Side-chain replacements in a nanobody directed at a Bacteroides DUF4248 protein

The target is a DUF4248 domain-containing protein from Bacteroides. Its site combines a strand open to backbone pairing, helices bearing both charged and nonpolar side chains, and a largely hydrophobic loop. All structures and outcomes described here are computational predictions, and none has been measured.

Target sequence: MNERKIAQEGYVINGFKPFSQLAMEYFPGNPGIDLSRKRMRERIDEDLALAAKLSALGYTSHTTYLSPKMQEIIVLYLGPPYIVVPHIYLTLFDEKKL

Starting nanobody sequence: EVQLVESGGGVVQPGRSLRLSCAASGFTFSDYPMHWVRQAPGKGLEWIGNILDSGSTYYNPSLKSLVTISRDDSTNTLYLQMNSLRAEDTAIYYCARLGILDEDGGTRVVAFEYWGKGTLVTVSS

Modelled complex:
């Protein structure tokens, strides 16, 4: 049985965060940080609602640091990386589940 | 105050379809992205997908062709349609809403704060 406390391991937001660090959290299997950033920007751009909410907070394709509120919006829309990344990682490198 | 109640689970044969429902109350349902997750026996949580307040949907790539998420904001109900069910789809299915938890010192945490008790889906012949 999954209990609420176990399921509440969440994404911690503590101040501004480099965009590249968040990108690596969502796309960790890429050979370099540049590709992770590119994939993360693409993921944001393909979600029009997410892109609009981030833009209202001042996000652009040149944003290198994410405010706490930008981080909140990203994670509220995409889900915490530790929950969603296994699916992305498994699709890219191994079709078996973690 | 916030309540999420899943229903529609049961025993189904492989290859069949099943529609799950999640009744929401205690918050303005139309303002929030909603998620479906599941947990198979002995496994960790697996994210199925979400539906945004705009109605846009996103899915776990490994499940994308098998599931459809929809919402009815007039009845505060979230749905999961599952097709071509397989034995590996046996799991407890949860609807969930993310929340923001304030920690000591003003640290913020985004987590699946609100969950239902889940509905069991068993796929067996």
């Amino acid at each position: 049985m999954n209990e609420r406390k176990i399921a509440q391991e969440g994404y911690v937001i503590n101040g501004f965060k480099p965009f590249s660090q968040l990108a690596m959290e969502y796309f960790p299997g890429n050979p370099g940080i540049d590709l992770s950033r590119k994939r993360m920007r693409e993921r944001i751009d393909e979600d029009l609602a997410l892109a609009a909410k981030l833009s209202a907070l001042g996000y652009t394709s040149h944003t290198t640091y994410l405010s706490p509120k930008m981080q909140e919006i990203i994670v509220l829309y995409l889900g915490p990386p530790y929950i969603v990344v296994p699916h992305i990682y498994l699709t890219l490198f191994d079709e078996k589940k973690l | 105050e916030v309540q999420l109640v899943e229903s529609g689970g049961g025993v189904v044969q492989p290859g069949r379809s099943l529609r799950l429902s999640c009744a929401a109350s205690g918050f303005t349902f139309s303002d929030y992205p909603m998620h479906w997750v599941r947990q198979a026996p002995g496994k960790g949580l697996e994210w199925i997908g979400n539906i945004l307040d705009s109605g846009s949907t996103y899915y776990n790539p490994s499940l994308k062709s098998l599931v459809t998420i929809s919402r009815d904001d007039s009845t505060n109900t979230l749905y999961l349609q599952m097709n071509s069910l397989r034995a590996e789809d046996t799991a407890i299915y949860y609807c969930a809403r993310l929340g923001i938890l304030d920690e000591d010192g003003g640290t913020r945490v985004v987590a699946f704060e609100y969950w239902g008790k889940g509905t069991l889906v068993t796929v067996s012949s």

Numbering is sequential along each chain and follows no antibody scheme. In the starting model, the binder's third complementarity-determining region (CDR3) pairs with the strand at target Tyr11 and Ile13 and reaches target Glu72, Leu76 and Pro80. CDR2 lies by target Tyr77 and Arg43, while the framework rests against target Ile83. Each round alters the working design, meaning the best design so far, and is compared with it.

1. Asp102Tyr, in CDR3, scores above the starting sequence and is carried forward. Neither side chain holds a steady contact with the target, but the pose shifts and binder Glu113 gains a backbone hydrogen bond with target Tyr89. The benefit may be indirect, perhaps from shedding negative charge near a partly acidic site; contacts at position 102 do not explain it.

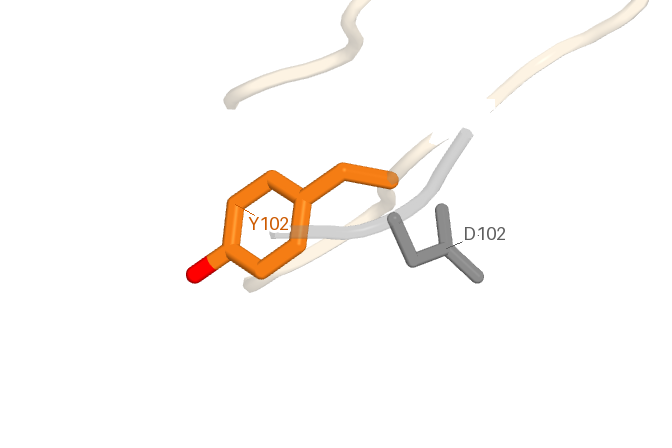
Asp102Tyr, with the old binder laid onto the new pose, the old side chain gray and the new one orange; target residues, blue in close-ups, are too distant to be drawn here. In every panel, a dashed line is a polar contact in that particular model; the text counts only contacts that most of the models share.

2. Ile100Asn, also in CDR3, gives a predicted loss and is discarded. Isoleucine rests against target Glu72, whereas asparagine finds no lasting partner. New packing of binder Val37 on target Ile83 and binder Leu101 on target Glu72 does not compensate, suggesting that a polar amide is a poor substitute for hydrocarbon here.

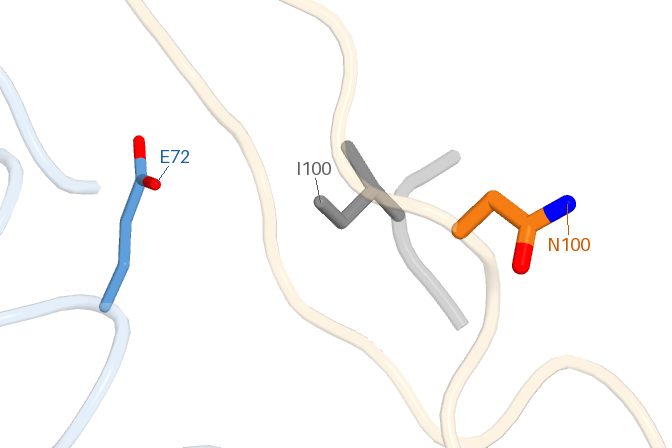
Ile100Asn beside target Glu72.

3. With Arg108Trp in CDR3, the variant scores far below the working design. Arginine pairs its backbone with target Ile13 and forms a salt bridge with target Glu72. Tryptophan keeps the backbone bond and lies against target Ile13, Pro68 and Glu72, but it is neutral. Broader packing apparently cannot replace the charge pair, and arginine stays.

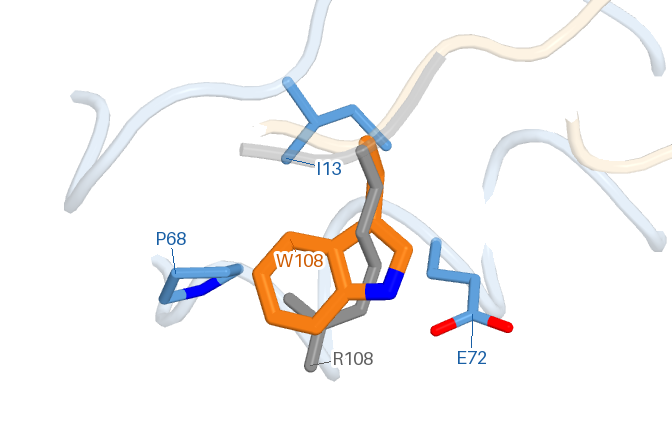
Arg108Trp with target Ile13, Pro68 and Glu72.

4. The CDR3 pair Gly106Phe/Thr107Leu brings a predicted loss and is set aside. Glycine only grazes target Ile13, Asn14 and Gly15; phenylalanine makes a backbone hydrogen bond with Gly15 and also meets target Pro68. Leucine stays against target Asn14 but lacks threonine's hydrogen bond to it. The pose shifts, and binder framework residues Gln39, Leu45 and Tyr94 all lose target Phe93. That may be the cost, though neither replacement can be blamed alone.

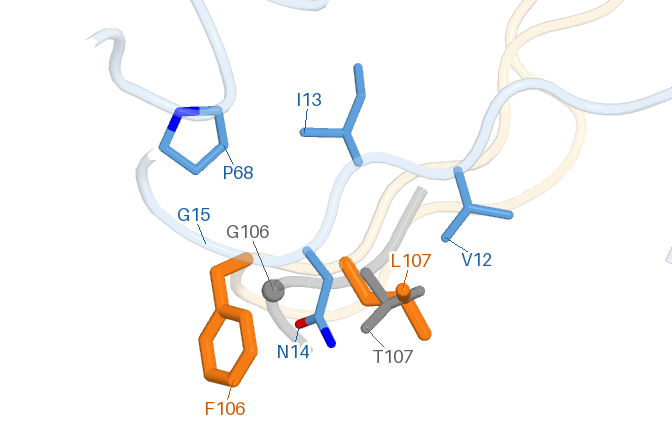
Gly106Phe/Thr107Leu with target Val12, Ile13, Asn14, Gly15 and Pro68.

5. A large predicted loss follows from Val110Ala, so CDR3 keeps its valine. Both residues pair with the backbone of target Tyr11 and touch target Val75, which binder Leu98 now reaches too. The contacts alone do not explain so steep a fall, although alanine plausibly fills the space less well and favors a strand conformation less than branched valine does.

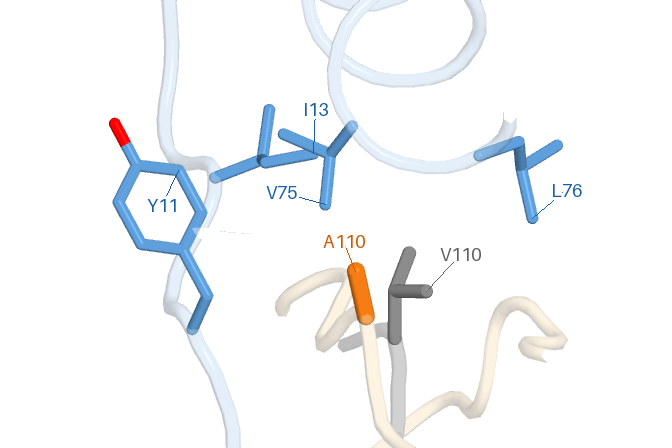
Val110Ala among target Tyr11, Ile13, Val75 and Leu76.

6. Arg108His scores far below the working design and is dropped. Histidine preserves the backbone bond to target Ile13 and leans on that residue, but loses both packing and salt bridge with target Glu72. Binder Tyr58 picks up target Leu78 without rescuing the result. Since histidine is short and mostly uncharged, the missing charge pair is again the likely cause.

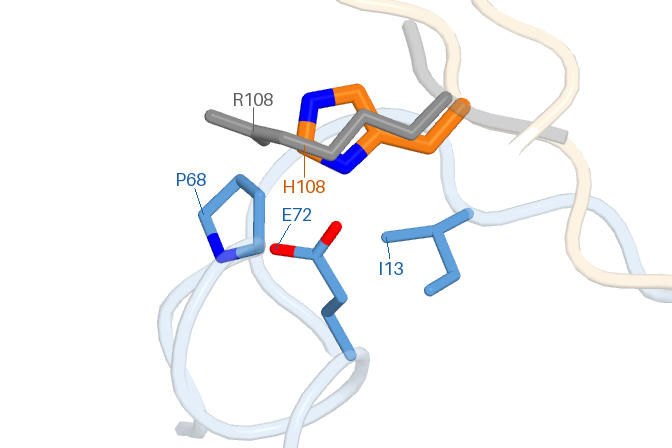
Arg108His with target Ile13, Pro68 and Glu72.

7. Leu98Met, near the start of CDR3, is a predicted loss and is not retained. Methionine adds target Val75 to leucine's partners, target Leu76 and Pro80, but the pose moves. Binder Trp47, Ala111 and Glu113 lose target Ile83, Pro86 and Tyr89 respectively, and binder Arg108 approaches the like charge of target Lys69. The longer chain seems to gain local contact at the expense of overall fit.

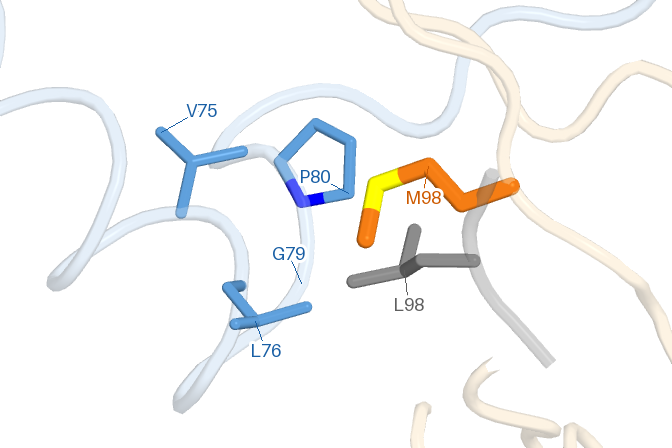
Leu98Met with target Val75, Leu76, Gly79 and Pro80.

8. Val110Asp produces a large predicted loss, leaving the working design as it is. Valine pairs with target Tyr11 and sits against target Val75, whereas the aspartate variant cannot be placed reliably on the target. Burying a carboxylate in these nonpolar surroundings would probably be costly. Together with round 5, this suggests that both size and hydrophobicity matter here.

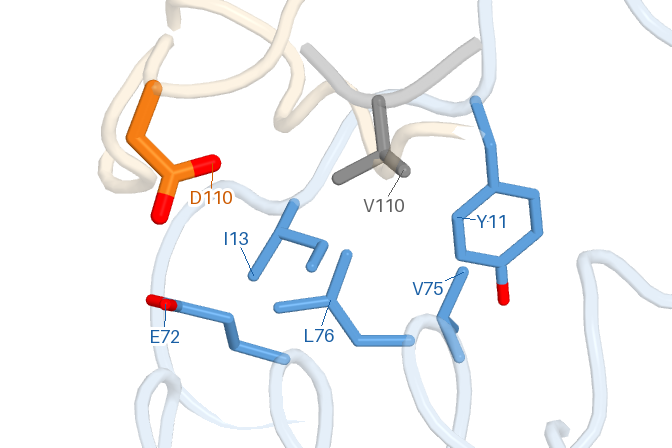
Val110Asp laid onto the earlier design's pose, with target Tyr11, Ile13, Glu72, Val75 and Leu76.

9. Thr107Leu/Glu113Asp yields a predicted gain, and both CDR3 replacements join the working design. Leucine keeps contact with target Asn14 without the hydrogen bond, while Asp113 only brushes target Tyr89, to which Glu113 had a backbone bond. Elsewhere, binder Tyr58 gains a hydrogen bond and packing with target Asp47, binder Val37 takes over from Trp47 at target Ile83, and binder Ala111 leaves target Val84 and Pro86. This rearrangement may underlie the gain, which cannot be assigned to either replacement.

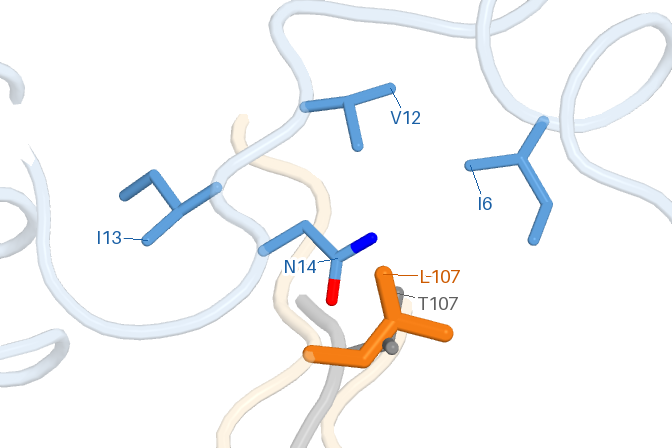
Thr107Leu with target Ile6, Val12, Ile13 and Asn14.

10. Phe112Arg, late in CDR3, scores far below the new working design and is rejected. The phenyl ring lies against target Pro80 and Ile83 in the hydrophobic loop; with arginine, no dependable arrangement of the complex emerges. A flexible, charged side chain is presumably ill suited to this nonpolar surface.

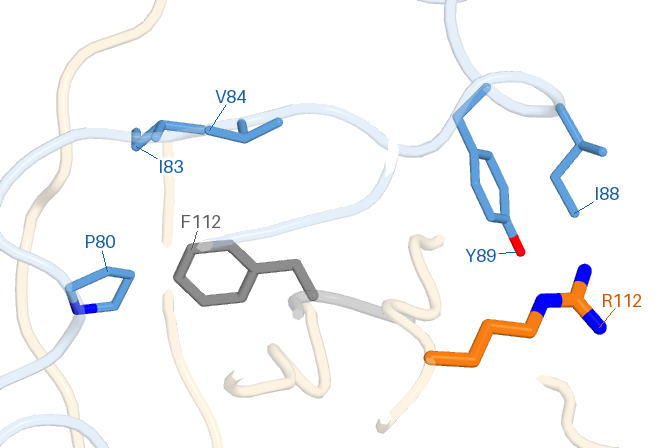
Phe112Arg laid onto the earlier design's pose, with target Pro80, Ile83, Val84, Ile88 and Tyr89.

11. For Val109Phe in CDR3, the result is a predicted loss, and valine remains. Valine contacts target Ile6 and Gly10, while phenylalanine keeps Gly10 and trades Ile6 for target Gln8 and Val12. Binder Leu101 also loses target Glu9. Although binder Glu103 moves away from the like charge of target Glu72, the ring appears to fit less well than the compact side chain.

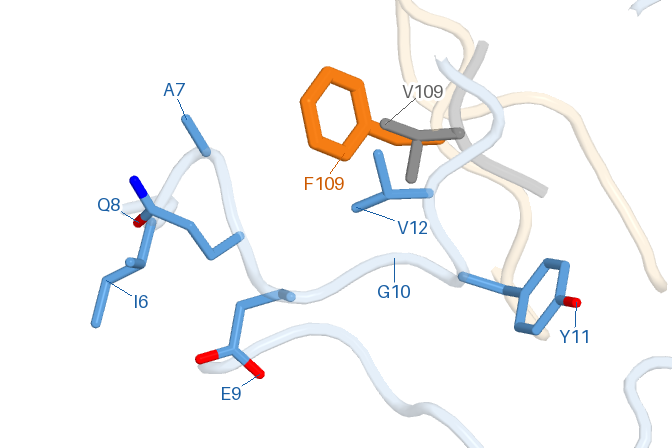
Val109Phe beside the target stretch from Ile6 to Val12.

12. Phe112Val gives a large predicted loss and is not kept. Valine holds neither of the ring's partners, target Pro80 and Ile83. As the pose shifts, binder Val110 gains target Leu76, but binder Gln39 and Leu45 lose target Phe93 and binder Tyr58 loses target Tyr77. Hydrophobicity alone thus seems insufficient: with round 10, the result argues for a side chain both large and nonpolar.

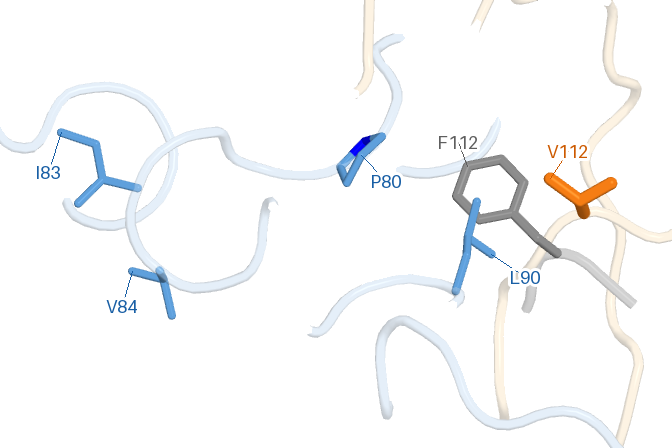
Phe112Val with target Pro80, Ile83, Val84 and Leu90.

13. Tyr58Arg, in CDR2, scores above the working design and is adopted. Tyrosine's hydrogen bond to target Asp47 gives way to a salt bridge, and arginine also bonds to the backbone of target Tyr77 while preserving packing on target Tyr77 and Leu78. Binder Pro41 newly meets the target's own Leu98. Arginine probably suits this spot because its broad, charged tip can serve an acid and a backbone carbonyl together.

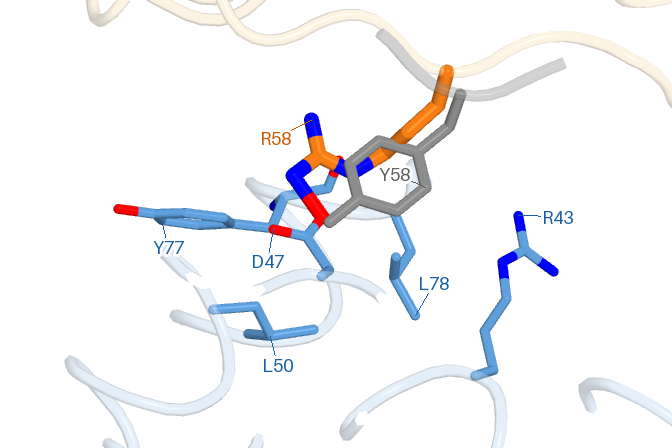
Tyr58Arg with target Arg43, Asp47, Leu50, Tyr77 and Leu78.

14. Gly106Asp incurs a large predicted loss, so glycine stays. By now glycine has its own backbone hydrogen bond with target Gly15; aspartate keeps it and presses against target Gly15 and Pro68. Binder Trp47 replaces Val37 at target Ile83, and binder Pro41 and Arg58 lose their packing on target Leu98 and Tyr77 respectively. An unpaired charge or reduced backbone freedom may be responsible, and the latter would also fit round 4.

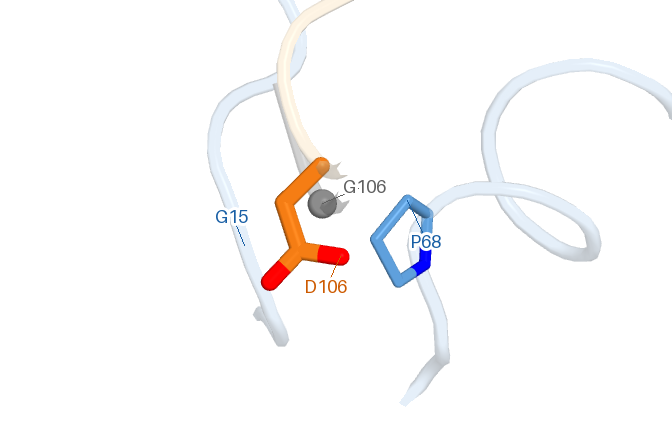
Gly106Asp with target Gly15 and Pro68.

15. A predicted gain accompanies Leu107Phe, which enters the working design. Leucine touches only target Asn14, whereas the ring spans target Glu3, Val12 and Asn14, and binder Tyr102 now settles against target Ile6. Wider coverage of the strand and neighboring helix seems to outweigh the drawbacks: binder Asp104 nears the like charge of target Glu3, and binder Arg108 loses its packing on target Glu72, though not the salt bridge.

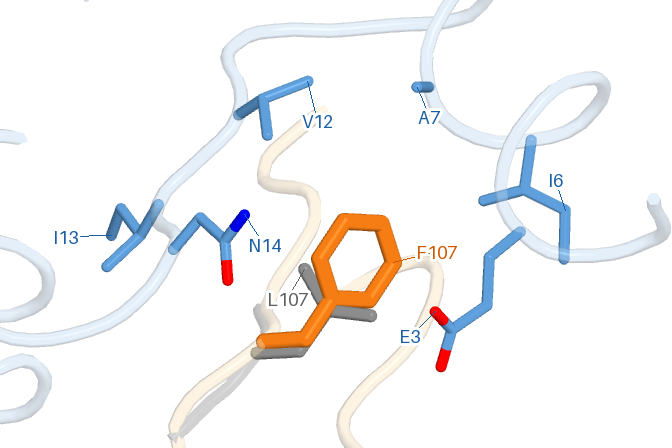
Leu107Phe with target Glu3, Ile6, Ala7, Val12, Ile13 and Asn14.

16. Arg58Lys/Arg108Lys scores below the working design, which keeps both arginines. The lysines preserve the respective salt bridges to target Asp47 and Glu72, and Lys108 still pairs with the backbone of target Ile13. Lys58, however, loses the hydrogen bond and packing with target Tyr77. Positive charge alone seems not to reproduce what arginine offers, though the effects of the two positions are not separated.

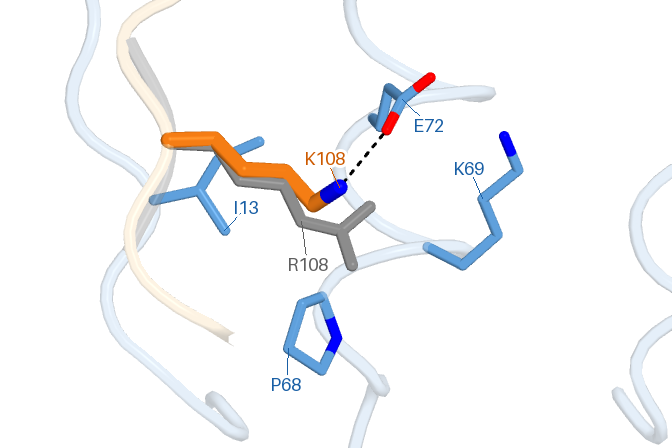
Arg108Lys with target Ile13, Pro68, Lys69 and Glu72.

17. Ala111Lys, in CDR3, scores far below the working design and is discarded. Alanine scarcely reaches target Glu9 and Gly10, while lysine lies against Glu9 and forms a salt bridge with it. Binder Leu101 and Tyr102 meanwhile lose target Glu9 and Ile6 respectively, and binder Glu103 draws away from the like charge of target Glu72. The long side chain may disturb the loop's packing at a cost that better electrostatics cannot repay.

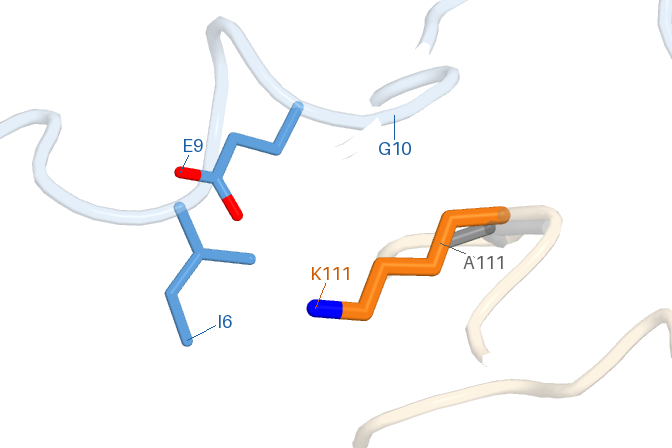
Ala111Lys with target Ile6, Glu9 and Gly10.

18. Arg58Tyr/Ile100Val results in a large predicted loss and is not adopted. Tyrosine still touches target Asp47 and Tyr77, but without arginine's salt bridge or backbone hydrogen bond. Valine keeps target Glu72 yet falls short of target Leu76, which isoleucine reaches. Round 13 suggests that the reversion accounts for some of the loss; valine may add to it, but is not tested alone.

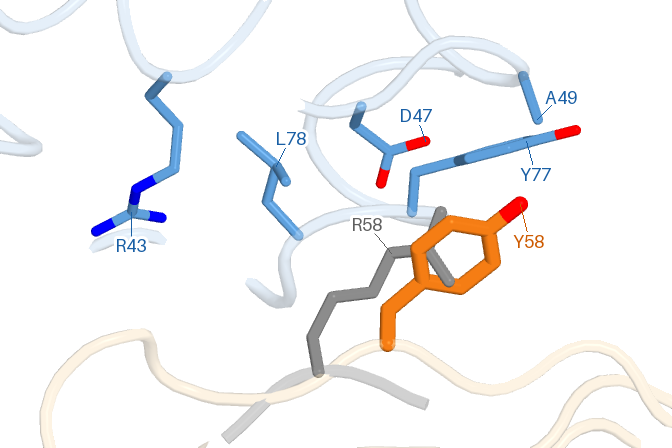
Arg58Tyr with target Arg43, Asp47, Ala49, Tyr77 and Leu78.

The best design overall is the one from round 15, which differs from the start by Tyr58Arg/Asp102Tyr/Thr107Phe/Glu113Asp. It scores far above the starting nanobody, and its interface is predicted with confidence.

Final sequence: EVQLVESGGGVVQPGRSLRLSCAASGFTFSDYPMHWVRQAPGKGLEWIGNILDSGSTRYNPSLKSLVTISRDDSTNTLYLQMNSLRAEDTAIYYCARLGILYEDGGFRVVAFDYWGKGTLVTVSS

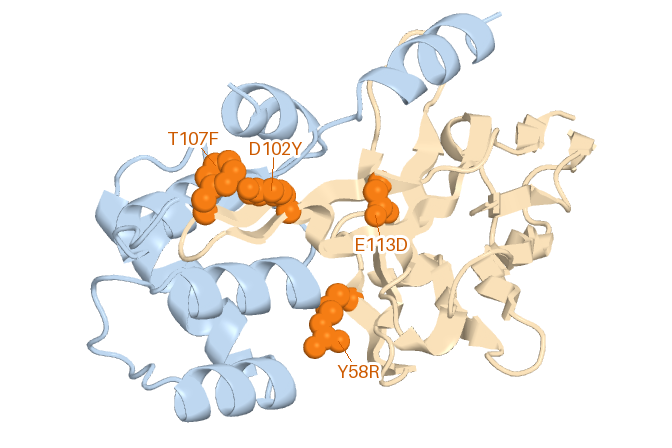
The whole final complex, with the target pale blue, the binder pale orange and the side chains that differ from the start as orange spheres.

Against this target, the predictions favor a CDR3 that runs along the strand, with binder Gly106, Arg108 and Val110 bonded backbone to backbone with target Gly15, Ile13 and Tyr11. Along that binder segment they favor glycine at 106, an aromatic ring at 107, arginine at 108 to pair with target Glu72, compact branched valines at 109 and 110, and a small residue at 111.

Around it, the models prefer nonpolar side chains of matching shape: binder Phe112 against target Pro80 and Ile83, and binder Leu98 and Ile100 against target Leu76. Tyrosine does better than aspartate at binder position 102, and arginine is the preferred residue tried at 58, where it links target Asp47 to the backbone of target Tyr77. Framework contact with target Phe93 also appears worth preserving.

The predictions disfavor charge at binder positions 110 and 112, shrinking either residue, removing the positive charge at 108, asparagine at 100, and larger side chains at 106, 109 or 111. An added contact, even a salt bridge, does not ensure a predicted gain when it comes at the expense of packing elsewhere.